# Fitting a nanobody to the sulfur carrier protein ThiS

The site considered here on ThiS, a sulfur carrier protein from Chlorobiaceae, posed a mixed chemical problem. Exposed backbone offered hydrogen bonds, hydrophobic side chains offered surface to bury, and both acidic and basic residues lay nearby. A binder had to suit all of these in a single pose.

Target sequence: MSTIHITLNGQKRELPSGSSVADLLKLESADSLKVAVVVNEQIVRPDDRASHLLQKSDQVEILVFAGGG

Starting nanobody: EVQLVESGGGLVQPGGSLTLSCAASGFTVSSWAMAWYRQAPGKKRELVAGITTEGRKGFMDSVKGRFTISRDNAKNSVYLQMNSLRAEDTAVYYCATNLEYSFYITEEGDGLDLWGQGTLVTVSS

In silico complex, binder last:
Amino acid sequence: MSTIHITLNGQKRELPSGSSVADLLKLESADSLKVAVVVNEQIVRPDDRASHLLQKSDQVEILVFAGGG
Amino acid sequence: EVQLVESGGGLVQPGGSLTLSCAASGFTVSSWAMAWYRQAPGKKRELVAGITTEGRKGFMDSVKGRFTISRDNAKNSVYLQMNSLRAEDTAVYYCATNLEYSFYITEEGDGLDLWGQGTLVTVSS
């Protein structure tokens, strides 16, 4: 079993090796949300998410602003 | 009152540079994620760049490496530095945010409730 670590919204996350951006959104229950997603400072558009494979140490931002409320 | 005012647009030749400014009043800009959108005539509005409260940034593919986003807390402002401009960068540029607790920055901005009036950038030979 092979895993990678990424940073998601500033927090470490462990994922199976070979996970896509689309897979990450599903794991985070964000796959049905109309959100912008950023990997290493590049916006990854919905059409590209299933084919965008995450690599170790990728910096991922799901642009969700669930502030203190 | 709460508002955003963009400035810095103008006419520029391909390969040129412009700095857009987004001045905020009525709230502290560093407490919210901020985004730049653009809309060309006849096109859908698109997310160009964003900056989180923690300073993490994102850019659309066609501008990454050419545009930078930054925040100046002393001036309560956000900036979009645009370098190596191309004709396809011609658009009205807007800064935007949402001042509610639960919200999303979307590809077209359809969840954001605070917008500036826009500043026109024309890249023409």

All structures and binding effects described here were predicted by computation, not measured. Numbering is sequential along each chain and follows no antibody scheme.

In the starting model, the binder's CDR2 loop and nearby framework met target residues E41, Q42, I43 and E61. Its CDR3 loop ran along the target's hydrophobic L63, V64 and F65 and reached the basic K34, R45 and R49. Each trial modified the running best, initially this nanobody, and was judged against it.

## Trial 1: Y101G and E107F

Both substitutions fell in CDR3. Binder Y101 had only grazed target F65 and G67, while E107 had formed salt bridges with target R45 and R49 and rested against P46. The pair was predicted to leave binding about the same and was not kept.

G101 had no steady contact. F107 lay against target I43, R45 and P46 and made a backbone hydrogen bond with K34. These contacts may have offset the lost salt bridges and tyrosine ring.

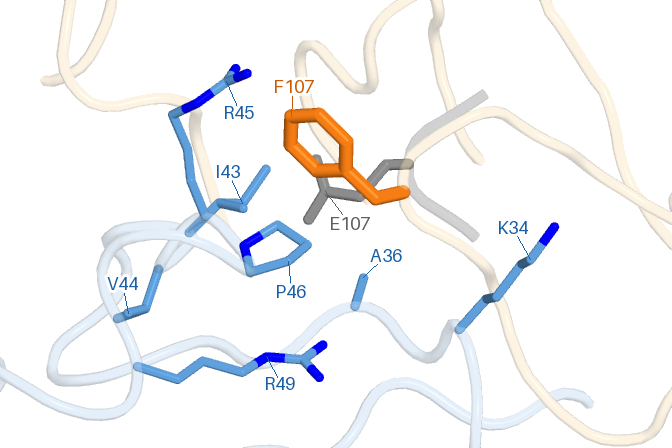
E107F is shown near target K34, I43, R45, P46 and R49, with the old side chain in gray, the new one in orange and target residues in blue. Dashes in these pictures mark polar contacts in a single prediction; the text goes by what most predictions agree on, which may be fewer bonds.

## Trial 2: R56G and Y104E

In CDR2, R56 had lain against target E61 and formed a salt bridge with it. In CDR3, Y104 had covered target L33, V35 and V64. The calculation strongly disfavored the combination.

The complex could not be modelled with confidence. Removing a salt bridge and placing a carboxylate beside hydrophobic residues could each have been costly, but the trial did not separate them.

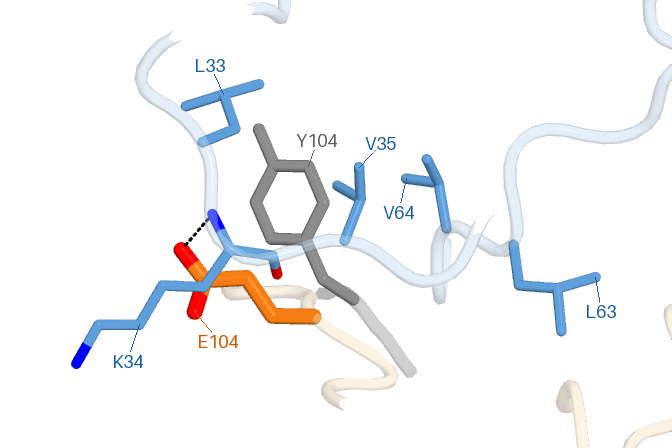
Y104E is shown with target L33, K34, V35, L63 and V64.

## Trial 3: S102P

S102 in CDR3 had made only glancing contact with target F65 and A66. Proline was predicted to be harmless but no help, so the starting design remained the running best.

P102 made no lasting contact. Binder F103 lost its backbone hydrogen bond with target F65, and binder Y104 lost touch with target L33. The contacts did not explain why these losses were tolerated.

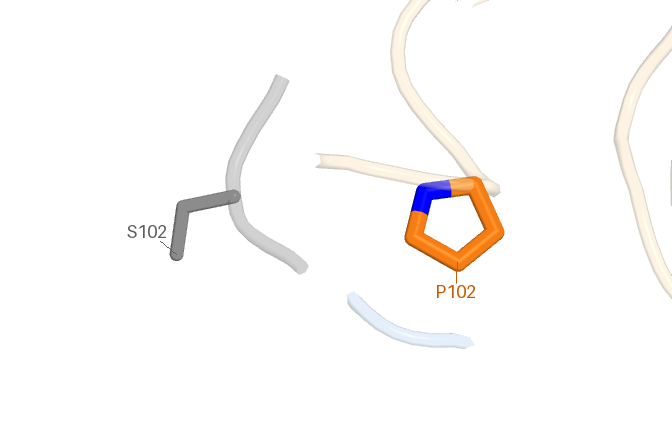
S102P is shown with the old binder laid onto the new pose and no target residue close enough to draw.

## Trial 4: R56Q

This substitution replaced the CDR2 arginine, the salt-bridge partner of target E61, with a neutral amide. It was predicted to diminish binding.

Q56 still touched E61, and binder I105 gained contact with target A36, but the salt bridge was gone. The positive charge had probably supplied something that contact alone could not.

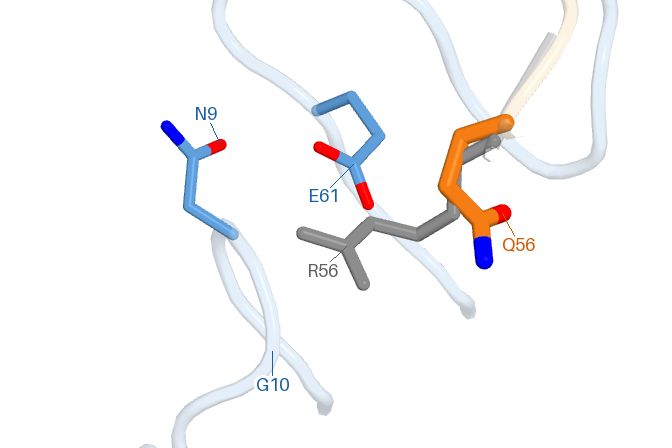
R56Q is shown beside target N9, G10 and E61.

## Trial 5: E107D

Binder E107, which had bridged to target R45 and R49 and touched P46, was shortened by one methylene group. The modelled interface improved, and the variant became the running best.

D107 kept the R49 salt bridge and the P46 contact but no longer paired with R45. Binder F103 also lost its packing against target F65, so the contacts offered no clear reason for the gain. Aspartate has fewer rotatable bonds and may have been less costly to hold in place.

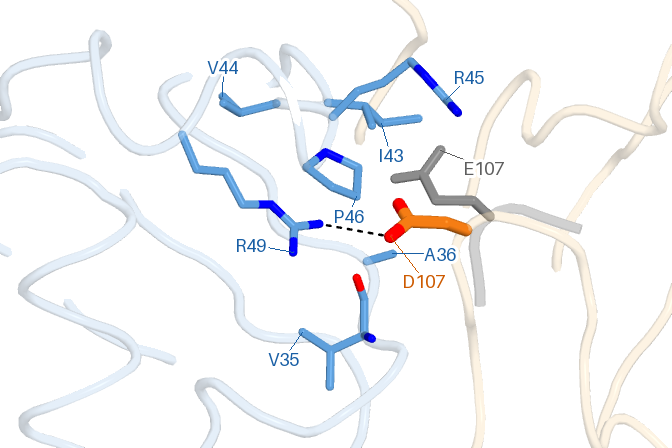
E107D is shown near target I43, R45, P46 and R49.

## Trial 6: F59S and D107K

F59 in CDR2 had formed backbone hydrogen bonds with target E41 and I43, while binder D107 had engaged target P46 and R49. Together, the substitutions were computed to be highly unfavorable.

No reliable pose emerged. Lysine could have been repelled by the target's arginines, and serine could have left CDR2 less well supported. Either or both might have been responsible.

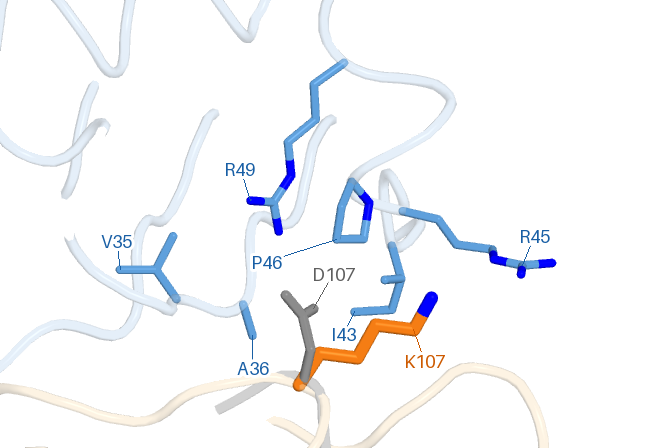
D107K is shown with target I43, R45, P46 and R49.

## Trial 7: F59I

Binder F59, whose backbone had paired with target E41 and I43, was changed to a branched aliphatic residue. The calculation disfavored this substitution.

I59 retained the same hydrogen bonds, leaving the decline unexplained by contacts. The aromatic ring may have supported the local structure of the binder better than isoleucine did.

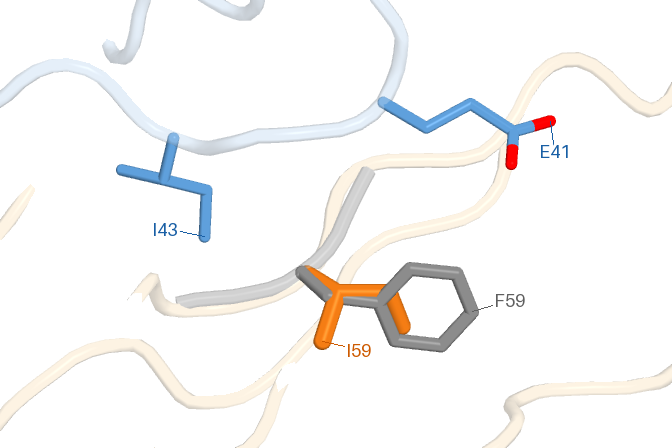
F59I is shown beside target E41 and I43.

## Trial 8: S102P and D110E

In CDR3, S102 had brushed target F65, and D110 had formed a salt bridge with target K34. The pair was predicted to boost binding, and both substitutions joined E107D in the running best.

P102 had no steady partner, while E110 lay against K34 without the salt bridge. Since S102P alone had been neutral, D110E was the likelier contributor, although that earlier test had used a different background. The contacts did not reveal why the longer acid might help.

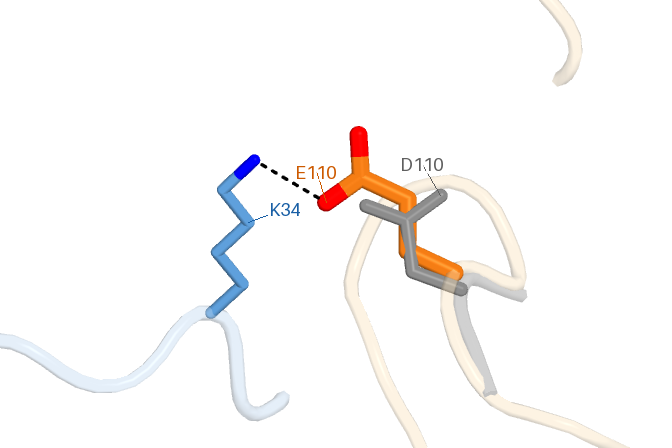
D110E is shown next to target K34.

## Trial 9: Y104A

Binder Y104, which now rested on target V35 and V64, was trimmed to alanine. The change was computed to be favorable and was carried into the running best.

A104 still reached both valines, and binder A33 in CDR1 and T52 in CDR2 gained contact with target F65. A methyl group apparently sufficed for this hydrophobic patch, and removing the ring may have let the other loops settle closer.

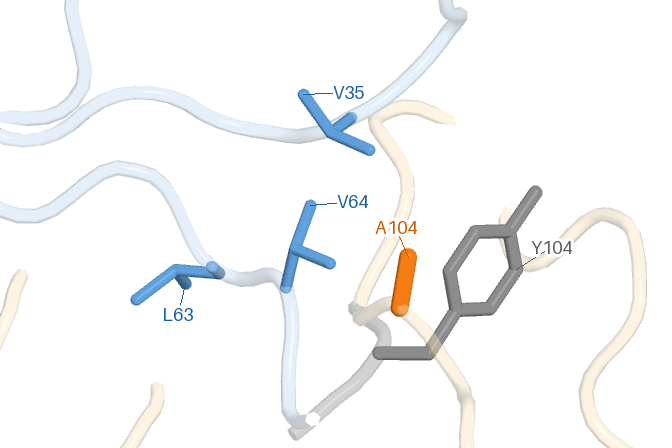
Y104A is shown with target V35, L63 and V64.

## Trial 10: T52I and R56K

Within CDR2, T52 had touched target F65, and R56 had paired with target E61. The modelled interface deteriorated sharply with these substitutions.

K56 preserved the salt bridge, but I52 met target E61 and L63 in place of F65. Binder A33 and F103 also lost their packing against F65. Disruption around that ring was a plausible cause, though it could not be assigned to either substitution alone.

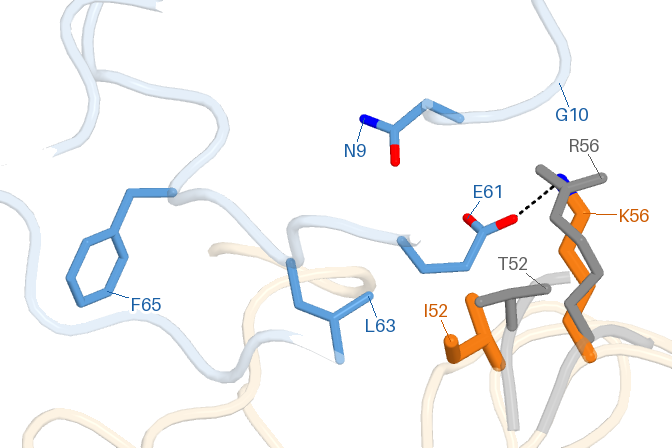
T52I and R56K are shown with target N9, G10, E61, L63 and F65.

## Trial 11: R56H

Histidine replaced binder R56, which had formed the salt bridge to target E61. The substitution was predicted to be harmful.

H56 touched E61 and hydrogen-bonded to it. Histidine is shorter than arginine and mostly uncharged at neutral pH, so, as with glutamine, a polar contact probably could not replace the ion pair.

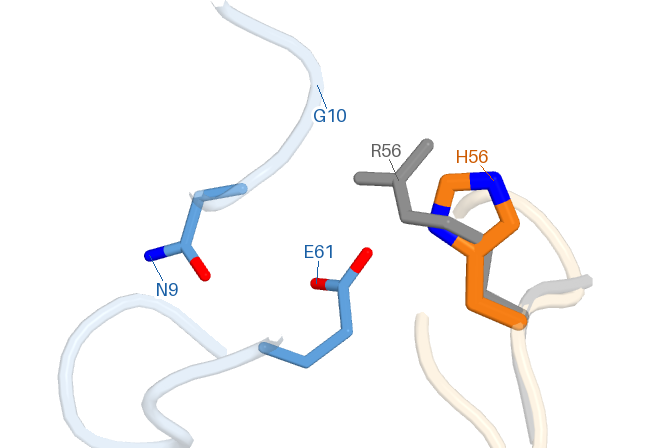
R56H is shown near target N9, G10 and E61.

## Trial 12: F59S and T106M

Binder F59 had paired with the backbone of target E41 and I43, and T106 in CDR3 had leaned on target K34. This combination was predicted to diminish binding greatly.

The pose was too uncertain for contacts to be read. Both variants containing F59S had now behaved this way, which cast suspicion on serine, although it was never tested alone.

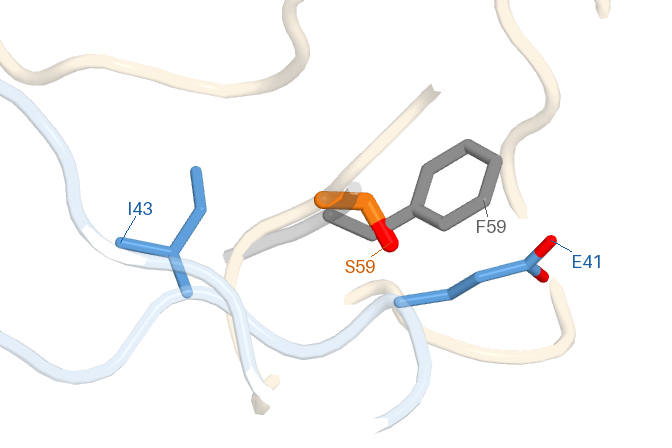
F59S is shown with target E41 and I43.

## Trial 13: P102Y

Binder P102, in only faint contact with target F65 and A66, became tyrosine. Predicted binding was essentially unchanged, and the running best kept its proline.

Y102 rested against A66, and binder Y101 gained a backbone hydrogen bond with target G67, while binder D107 lost one with target K34. These changes may have cancelled out at a position that seemed tolerant.

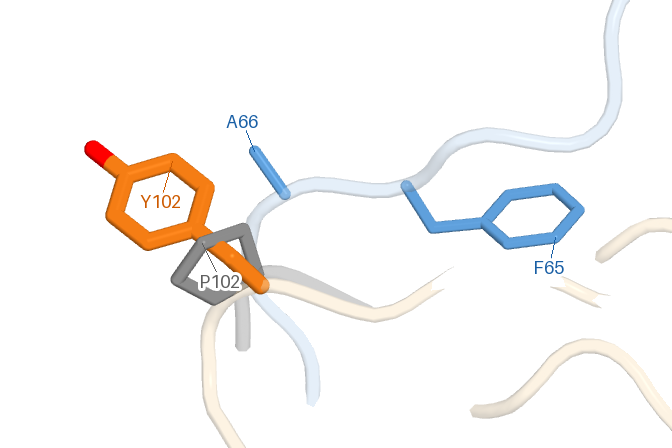
P102Y is shown beside target F65 and A66.

## Trial 14: Y101G

In the running best, binder Y101 lay against target F65 and G67. Replacing it with glycine was disfavored by the calculation.

G101 held no steady contact, and binder T52 and F103 lost their packing against F65, although A104 gained contact with target L63. The tyrosine probably helped organize the cluster around F65. In trial 1, its lighter contact or the accompanying E107F may have hidden this cost.

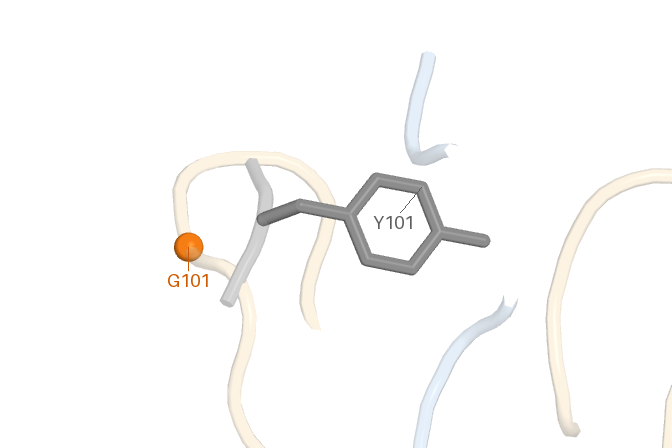
Y101G is shown with the old binder superimposed on the new pose and no target residue near enough to draw.

## Trial 15: G58A and A104Y

G58 in CDR2 had skimmed target V38, E41 and I43, while binder A104 had touched target V35 and V64. Enlarging both was computed to be very unfavorable.

A58 met V38, and Y104 kept only the V35 contact. Restoring tyrosine reversed the favorable change of trial 9 and likely explained part of the decline. The new methyl group at position 58 may also have crowded the neighboring backbone pairing.

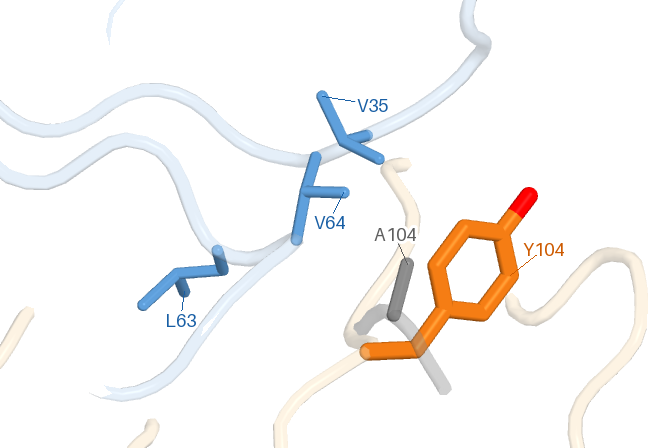
A104Y is shown near target V35, L63 and V64.

## Trial 16: T106W

Binder T106, which had sat against target K34, was exchanged for tryptophan. The modelled interface deteriorated severely.

W106 contacted target F65 instead, and binder T52 lost its contact with that residue. A new salt bridge between binder E110 and target K34 did not compensate. The indole was probably too bulky for the threonine's place and disturbed the existing fit.

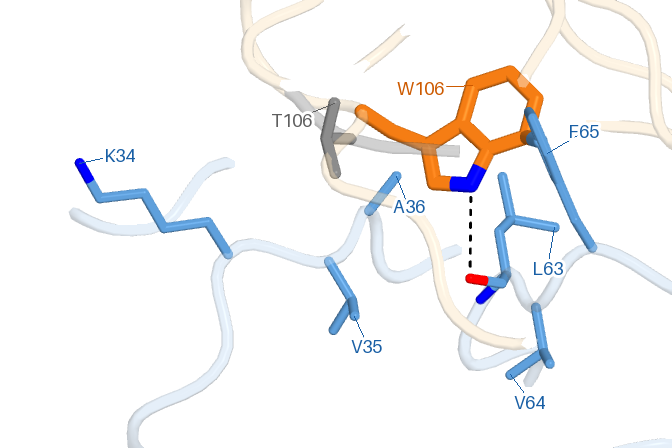
T106W is shown with target K34, V35, A36, L63, V64 and F65.

## Trial 17: L112P

L112 in CDR3 had made no persistent contact with the target. Proline there was predicted to be very harmful.

P112 made none either, yet binder T52 lost contact with target F65, and binder D107 lost its backbone hydrogen bond with target K34. Proline restricts the backbone and lacks an amide hydrogen, so it may have acted indirectly by reshaping the loop.

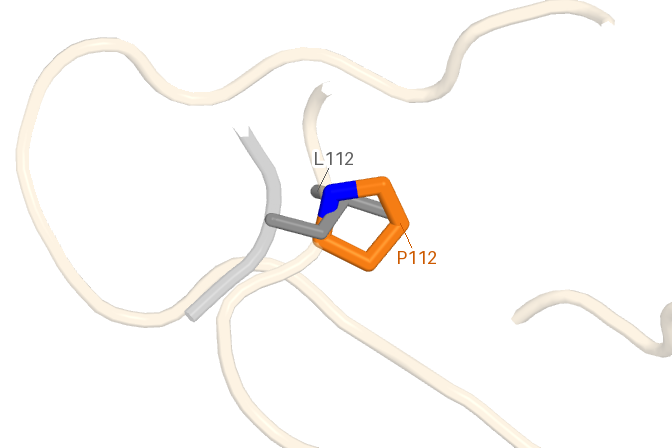
L112P is shown with no target residue close enough to draw.

## The best design and what this target favors

The overall best came from trial 9. It carried S102P, Y104A, E107D and D110E, had a confidently modelled interface and was predicted to bind far better than the start.

Final sequence: EVQLVESGGGLVQPGGSLTLSCAASGFTVSSWAMAWYRQAPGKKRELVAGITTEGRKGFMDSVKGRFTISRDNAKNSVYLQMNSLRAEDTAVYYCATNLEYPFAITDEGEGLDLWGQGTLVTVSS

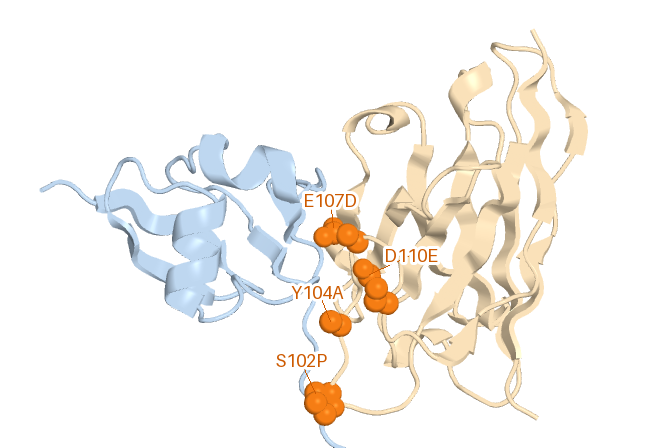
The whole final complex is shown with the target in pale blue, the binder in pale orange and the side chains that differ from the start as orange spheres.

The modelled interface rested on backbone pairing: binder F59 with target E41 and I43, binder F103 with target F65, binder I105 with target A36 and L63, and binder D107 with target K34. The binder's A33, T52, Y101, F103 and I105 surrounded target F65, while framework residues L47, D61 and K64 met the target's N40 to I43 stretch.

On the binder, the predictions favored arginine at 56 opposite target E61, aspartate at 107 opposite target R49, phenylalanine at 59 and tyrosine at 101. They preferred alanine to tyrosine at 104, threonine to tryptophan at 106, and probably glutamate to aspartate at 110. Position 102 accepted serine, proline or tyrosine.

They argued against losing the charge at 56, removing the rings at 59 or 101, adding large side chains at 104 or 106, and placing proline at 112. T52I, R56K, G58A, Y104E, T106M and D107K appeared only in strongly disfavored pairs, so they warranted caution without individual blame.